Interviewer: The target is a mannose-specific lectin from Amaryllidoideae: DNILYSGETLSPGEFLNNGRYVFIMQEDCNLVLYDVDKPIWATNTGGLDRRCHLSMQSDGNLVVYSPRNNPIWASNTGGENGNYVCVLQKDRNVVIYGTARWATGTNIH

The starting antibody Fv is: VH: QVQLVQSGAEVKKPGSSVKVSCKASGYDFLFQEINWVRQAPGQGLEWMGEILFVEGNAYYNEKFKAKATITADKSTSTAYMELSSLRSEDTAVYYCARLGQGSKAGMDYWGQGTTVTVSS VL: DIQMTQSPSSLSASVGDRVTITCRASQDILSYLNWYQQKPGKAPKLLIYYADNLQSGVPSRFSGSGSGTDFTFTISSLQPEDIATYFCQQDISNPLTFGGGTKVEIK

Computed backbone of the complex, before any changes:
Amino acid sequence: DNILYSGETLSPGEFLNNGRYVFIMQEDCNLVLYDVDKPIWATNTGGLDRRCHLSMQSDGNLVVYSPRNNPIWASNTGGENGNYVCVLQKDRNVVIYGTARWATGTNIH
Amino acid sequence: QVQLVQSGAEVKKPGSSVKVSCKASGYDFLFQEINWVRQAPGQGLEWMGEILFVEGNAYYNEKFKAKATITADKSTSTAYMELSSLRSEDTAVYYCARLGQGSKAGMDYWGQGTTVTVSS
Amino acid sequence: DIQMTQSPSSLSASVGDRVTITCRASQDILSYLNWYQQKPGKAPKLLIYYADNLQSGVPSRFSGSGSGTDFTFTISSLQPEDIATYFCQQDISNPLTFGGGTKVEIK
């Protein structure tokens, strides 16, 4: 799975993947993008806590939280409440998208 | 099936060193941790440290930081713990254990233990 | 470091008895507490994780409860194969710490 929807969380050791790319919330509280086993990008938060979780929030902020829900790292992209997705793309980028361009309008409540 | 297989028992003299191995199999180990736990004769359990295979990053209990060196070889799916400058109080059983994934997890698989005996 | 105080250190009970072991953390650990069983000469075995979740394959007579600092492990009807030492363990922060253990014997 390569998409984390707003309101969803990566638990410790869980990840998004797309082909050879892995975007993982590690047990040591580091959030890392790997190409196979080579780290490409990281929050560099390993060892600051343990068993952190990554939250794609409905305010558009992507946040690493400690088990006690203290913020450890954030994308600092919080704003209006809405529907956001964090996508690990085929080009290896990880991108948060929030602006709808079109909808069928068929959502249920 | 998940297995952690440890190296055999060791009898060592004071001042020497020992390297205990823990080979993981039966699961996707690369992005998961191995923990090391010791148990001295007739005593409880003490956590010594942990290591993540993919980066080889080890995190230690400060009590054991000068005594133990934890390493991993991802090409052989094997974690190691080396104990230096052995003393009689280092006599114990040493376990490796896998930490389960997810928000709710414990050490769900353990190695069989490696007995290290330090005597003159 | 978070200290885990486990009581009693030992107990004897008859087959069929309800057995209760308590574990107190020196700090709030939310529900990040696990229970392990260790038989002589064997590695520990995970029974309960995250305070009250039963590990797959573990008999339903085992249960856990509590949150914060006070936790309870219960064997609803003690069986002969339950002779072992039981340990609690917190995993919210490093260093991970275990209780001192409770040795359970049959009268």

Designer: Every structure and binding effect discussed here is computed, and none is measured.

Interviewer: The first trial is H:S103L, with H: and L: marking the sequentially numbered heavy and light chains, and target residues left unprefixed. What does the serine touch?

Designer: It grazes target Ser11, Pro12 and Arg51. The swap is predicted to diminish binding, so the starting design remains the incumbent, our running best. Leucine makes the same faint contacts, perhaps adding a greasy side chain with nowhere to bury it.

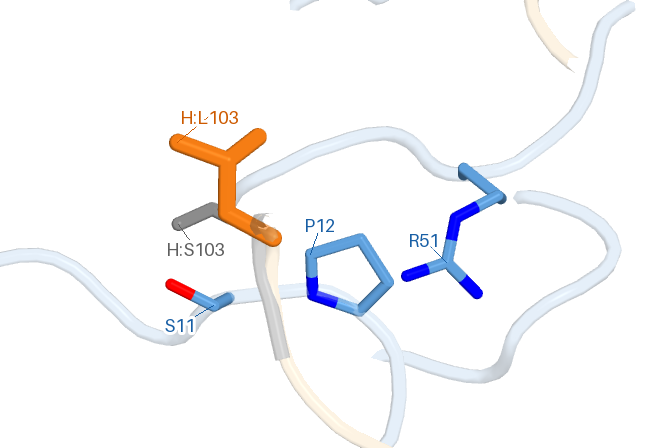
H:S103L is shown with the old side chain gray, the new one orange, and target Ser11, Pro12 and Arg51 blue. Dashes in these pictures mark polar contacts in a single prediction; the text follows the consensus of the predictions, so the two can differ.

Interviewer: What about H:Q101N?

Designer: H:Gln101 rests against target Gly13 and hydrogen-bonds to its backbone. Predicted affinity is about the same, and the incumbent stays. The shorter asparagine keeps the packing but loses the bond, suggesting that this bond contributes little.

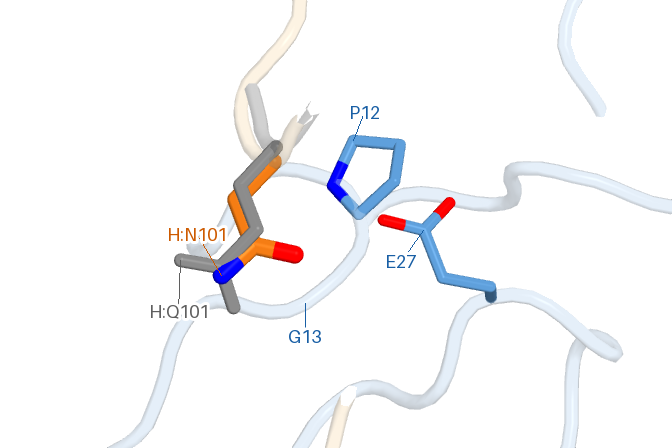
H:Q101N is shown with target Pro12, Gly13 and Glu27.

Interviewer: And H:L52M?

Designer: H:Leu52 lies against target Gln26. The swap is predicted to be harmless, but is not kept. Methionine makes the same contact, so either hydrophobic side chain seems to serve.

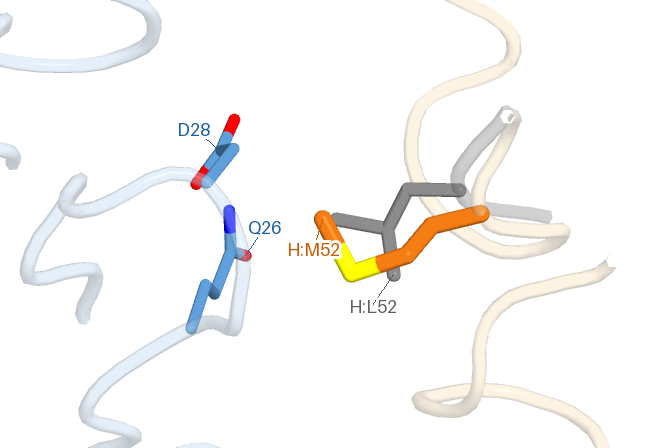
H:L52M appears beside target Gln26 and Asp28.

Interviewer: How does H:G100E/H:G102E/L:Y32E/L:D91Q fare?

Designer: H:Gly100 skims target Glu27 and Arg51, while H:Gly102 makes backbone hydrogen bonds with Pro12 and Arg51. L:Tyr32 leans on Pro67, and the L:Asp91 backbone bonds to Arg50. The combination is strongly disfavored by the calculation and dropped. No reliable pose emerges, so the new contacts are unknown. The glutamates may crowd the loop or repel target acids, but no single swap can be blamed.

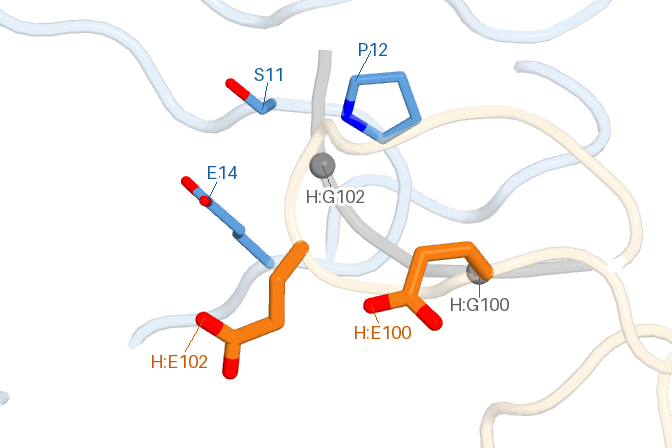
H:G102E and H:G100E are laid onto the earlier design's pose, with target Ser11, Pro12 and Glu14.

Interviewer: What happens with H:F31Y/H:E55L/H:G102T/L:Y32F?

Designer: H:Phe31 nestles against target Val22, Ile24 and Tyr34. H:Glu55 hydrogen-bonds to Tyr34 but sits near the similarly charged Asp28. H:Gly102 and L:Tyr32 make the contacts just described. Predicted affinity hardly moves, and the incumbent stands.

H:Tyr31 keeps its packing and adds Val36, bonding to its backbone. H:Leu55 meets Tyr34 and Pro39, and L:Phe32 retains Pro67. H:Thr102 loses both backbone bonds, while neighboring contacts rearrange. Gains and losses may cancel.

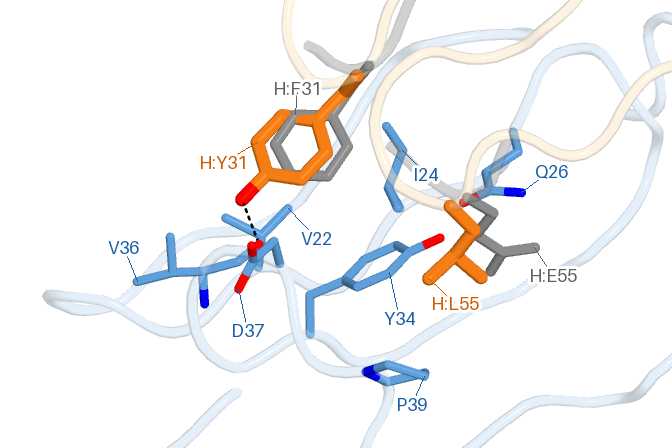
H:F31Y and H:E55L are shown with target Val22, Ile24, Tyr34, Val36 and Pro39.

Interviewer: What does H:E55T do alone?

Designer: It replaces the glutamate that bonds to target Tyr34 near Asp28. The calculation is essentially indifferent, so the swap is left out. Threonine only brushes Tyr34, and relief from charge repulsion may offset the lost bond.

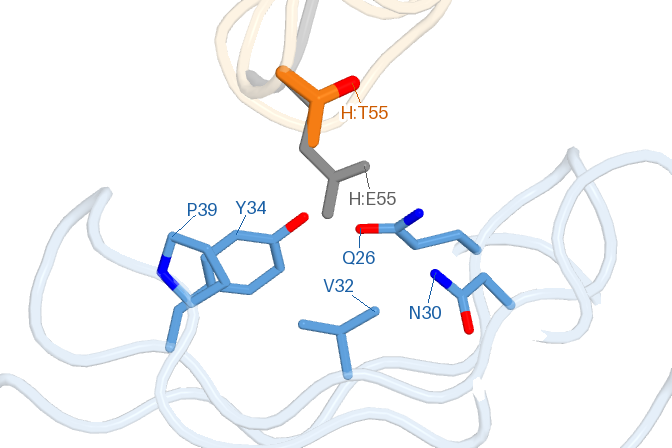
H:E55T appears among target Gln26, Asn30, Val32, Tyr34 and Pro39.

Interviewer: And H:F31P?

Designer: The phenylalanine covers target Val22, Ile24 and Tyr34. This variant is predicted to bind far worse and is discarded. Proline finds no lasting contact, and H:Gln101 loses its bond to Gly13. Since tyrosine is tolerated in combination, this hydrophobic patch probably needs a large ring, though proline may also distort the loop.

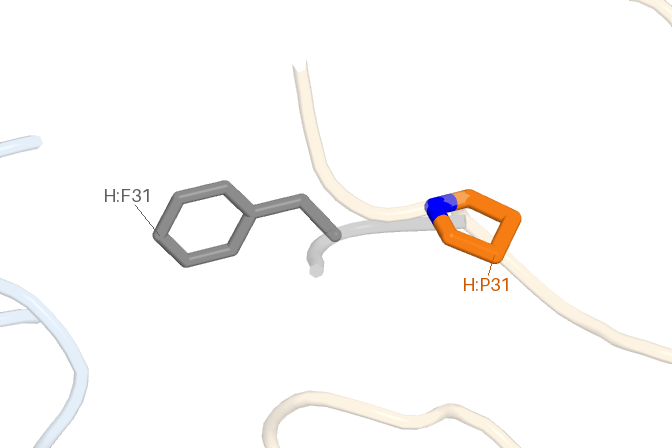
H:F31P is shown with the old binder laid onto the new pose and no target residue close enough to draw.

Interviewer: How about H:L52P?

Designer: That removes the leucine resting on target Gln26. Predicted affinity is much lower, so leucine stays. Unlike methionine, proline fails to hold the contact. Several contacts form with Arg51, including a salt bridge from L:Asp91, which gives up its bond to Arg50. Proline's constrained backbone may shift how the antibody sits.

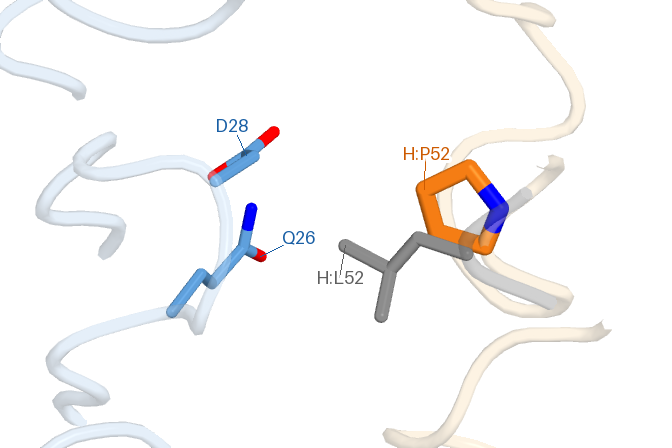
H:L52P is shown with target Gln26 and Asp28.

Interviewer: What comes of H:Y59W/H:L99V/H:S103T/L:I92L?

Designer: H:Tyr59 hydrogen-bonds to target Asp28 and lies across it, Gly46 and Gly47. H:Leu99 contacts Glu27 and Arg51, H:Ser103 grazes Ser11, Pro12 and Arg51, and L:Ile92 meets Pro67 and Arg68. The set is predicted to be harmful and is not kept.

Tryptophan preserves the packing without the bond, valine scarcely reaches Glu27, threonine changes little, and L:Leu92 loses Arg68. Several small losses plausibly add up.

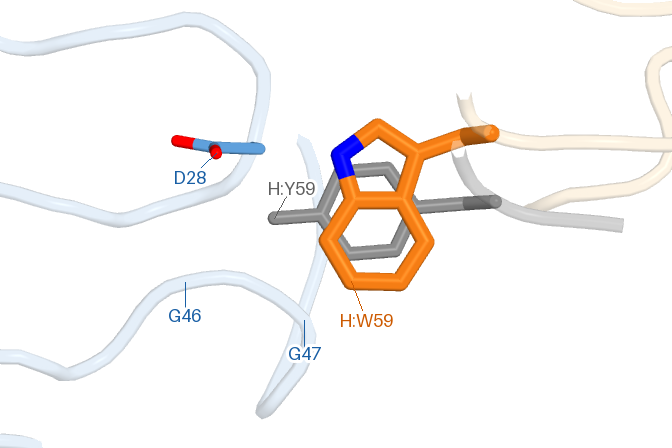
H:Y59W appears with target Asp28, Gly46 and Gly47.

Interviewer: What about H:Q32R?

Designer: H:Gln32, in the first heavy-chain binding loop, has no persistent target contact. The swap is predicted to boost binding, and this variant becomes the incumbent. Arginine has no persistent contact either, but H:Glu55 now rests on Pro39 and is no longer close to Asp28. An indirect effect on loop shape or charge is possible, though the contacts do not settle the cause.

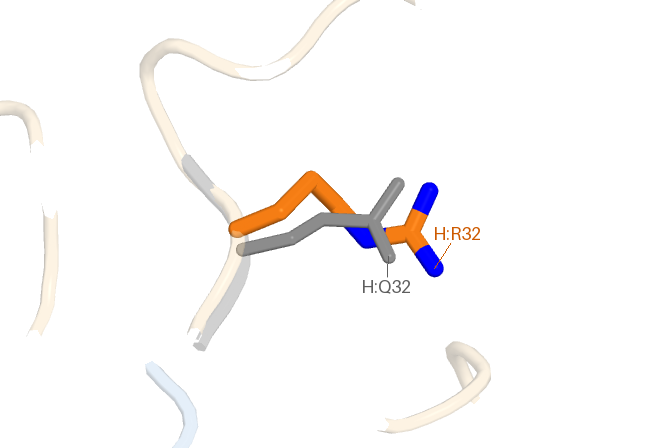
H:Q32R is shown with no target residue near enough to draw.

Interviewer: On that background, how does H:E55N/H:Q101R/H:S103R/H:A105G do?

Designer: In this incumbent, H:Glu55 bonds to target Tyr34 and presses against it and Pro39. H:Gln101 bonds to the Gly13 backbone, the H:Ser103 backbone bonds to Arg51, and H:Ala105 skims Arg51. The combination is favored by the calculation, and all four swaps join H:Q32R in the incumbent.

H:Asn55 keeps the Tyr34 bond without a negative charge. H:Arg101 keeps the Gly13 bond and stretches along Gly13, Glu14 and Phe15, while H:Arg103 and H:Gly105 make only glancing contact. Elsewhere, H:Tyr59 gains a bond to the Gly47 backbone and L:Leu30 meets Arg68, though some other packing is lost. Broader contact from H:Arg101 and a more positive charge near target acids may help, but the swaps are not separated.

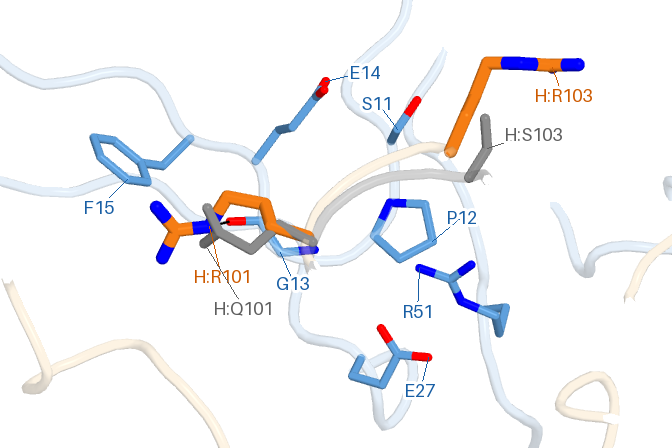
H:Q101R and H:S103R appear with target Ser11, Pro12, Gly13, Glu14, Phe15, Glu27 and Arg51.

Interviewer: And H:G100S?

Designer: H:Gly100 now just brushes target Arg51. Predicted affinity is roughly unchanged, and glycine stays. Serine makes no stable contact, so there seems to be room for it but nothing to gain.

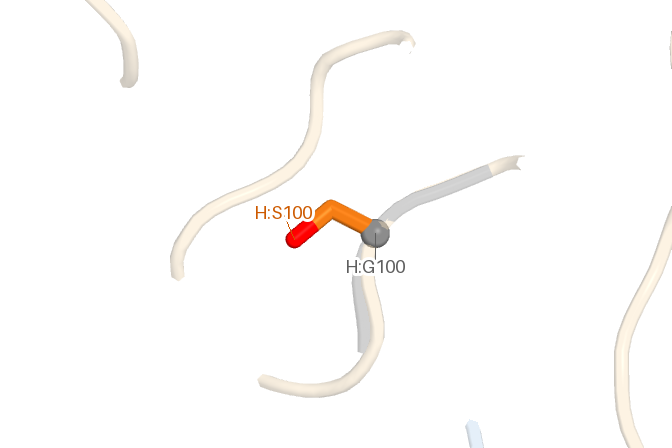
H:G100S is shown with no target residue within drawing range.

Interviewer: What does H:L99Q change?

Designer: H:Leu99 sits against target Glu27. The swap is predicted to be harmless, and the incumbent holds. Glutamine keeps that contact, while H:Glu33 also meets Glu27, bringing like charges together. Reach may matter more than hydrophobicity here, which would fit the shorter valine's poor contact.

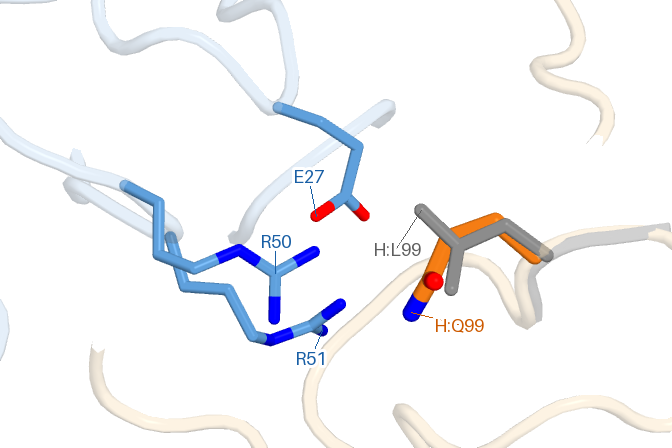
H:L99Q appears beside target Glu27, Arg50 and Arg51.

Interviewer: How about L:S93W?

Designer: L:Ser93 lightly touches target Arg50. The variant is predicted to bind worse and is set aside. Tryptophan only grazes Arg50 and Arg68. Despite some new packing elsewhere, L:Ile92 loses Arg68, the bonds from L:Asn94 to Arg50 and H:Tyr59 to Gly47 disappear, and H:Glu33 approaches Glu27. The bulky ring probably unsettles its neighbors.

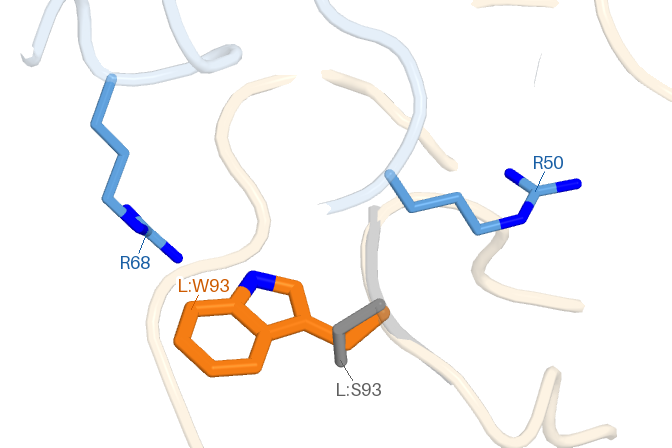
L:S93W is shown with target Arg50 and Arg68.

Interviewer: And L:N94L?

Designer: L:Asn94 hydrogen-bonds to target Arg50. The swap is neither favored nor disfavored by the calculation, so asparagine stays. Leucine lies against Arg50 instead, and H:Glu33 again nears Glu27. Packing along the arginine may compensate for the bond.

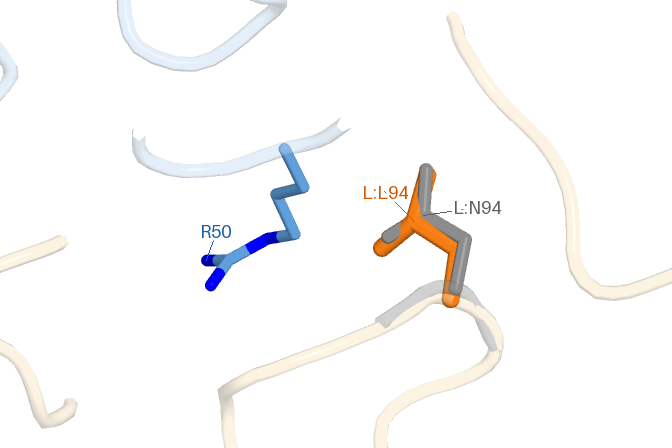
L:N94L appears next to target Arg50.

Interviewer: Which design is best overall?

Designer: The incumbent carrying H:Q32R/H:E55N/H:Q101R/H:S103R/H:A105G, whose predicted affinity is far higher than the starting design's. Its sequence is: VH: QVQLVQSGAEVKKPGSSVKVSCKASGYDFLFREINWVRQAPGQGLEWMGEILFVNGNAYYNEKFKAKATITADKSTSTAYMELSSLRSEDTAVYYCARLGRGRKGGMDYWGQGTTVTVSS VL: DIQMTQSPSSLSASVGDRVTITCRASQDILSYLNWYQQKPGKAPKLLIYYADNLQSGVPSRFSGSGSGTDFTFTISSLQPEDIATYFCQQDISNPLTFGGGTKVEIK

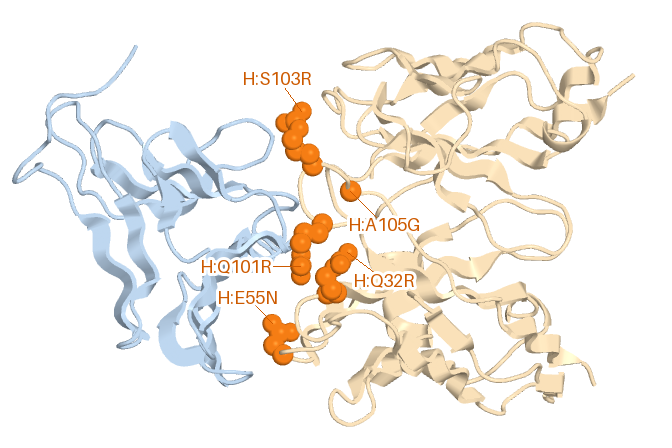
The whole final complex shows the target pale blue, the binder pale orange, and side chains that differ from the start as orange spheres.

Interviewer: What does this target want from a binder?

Designer: The predictions favor an aromatic ring at H:31 over target Val22, Ile24 and Tyr34, and leucine or methionine at H:52 against Gln26. The modelled interface also uses H:Tyr59 at Asp28 and Gly47, the H:Gly102 backbone at Pro12 and Arg51, and L:Tyr32 and L:Ile92 around Pro67. Salt bridges join H:Glu50 to Arg50 and H:Lys74 to Asp37.

They also favor arginine at H:32 and, as a group, a neutral hydrogen-bonding residue at H:55, arginines at H:101 and H:103, and glycine at H:105. They argue against proline at H:31 or H:52, leucine at H:103, tryptophan at L:93, and the combination that puts glutamates at H:100, H:102 and L:32 alongside glutamine at L:91.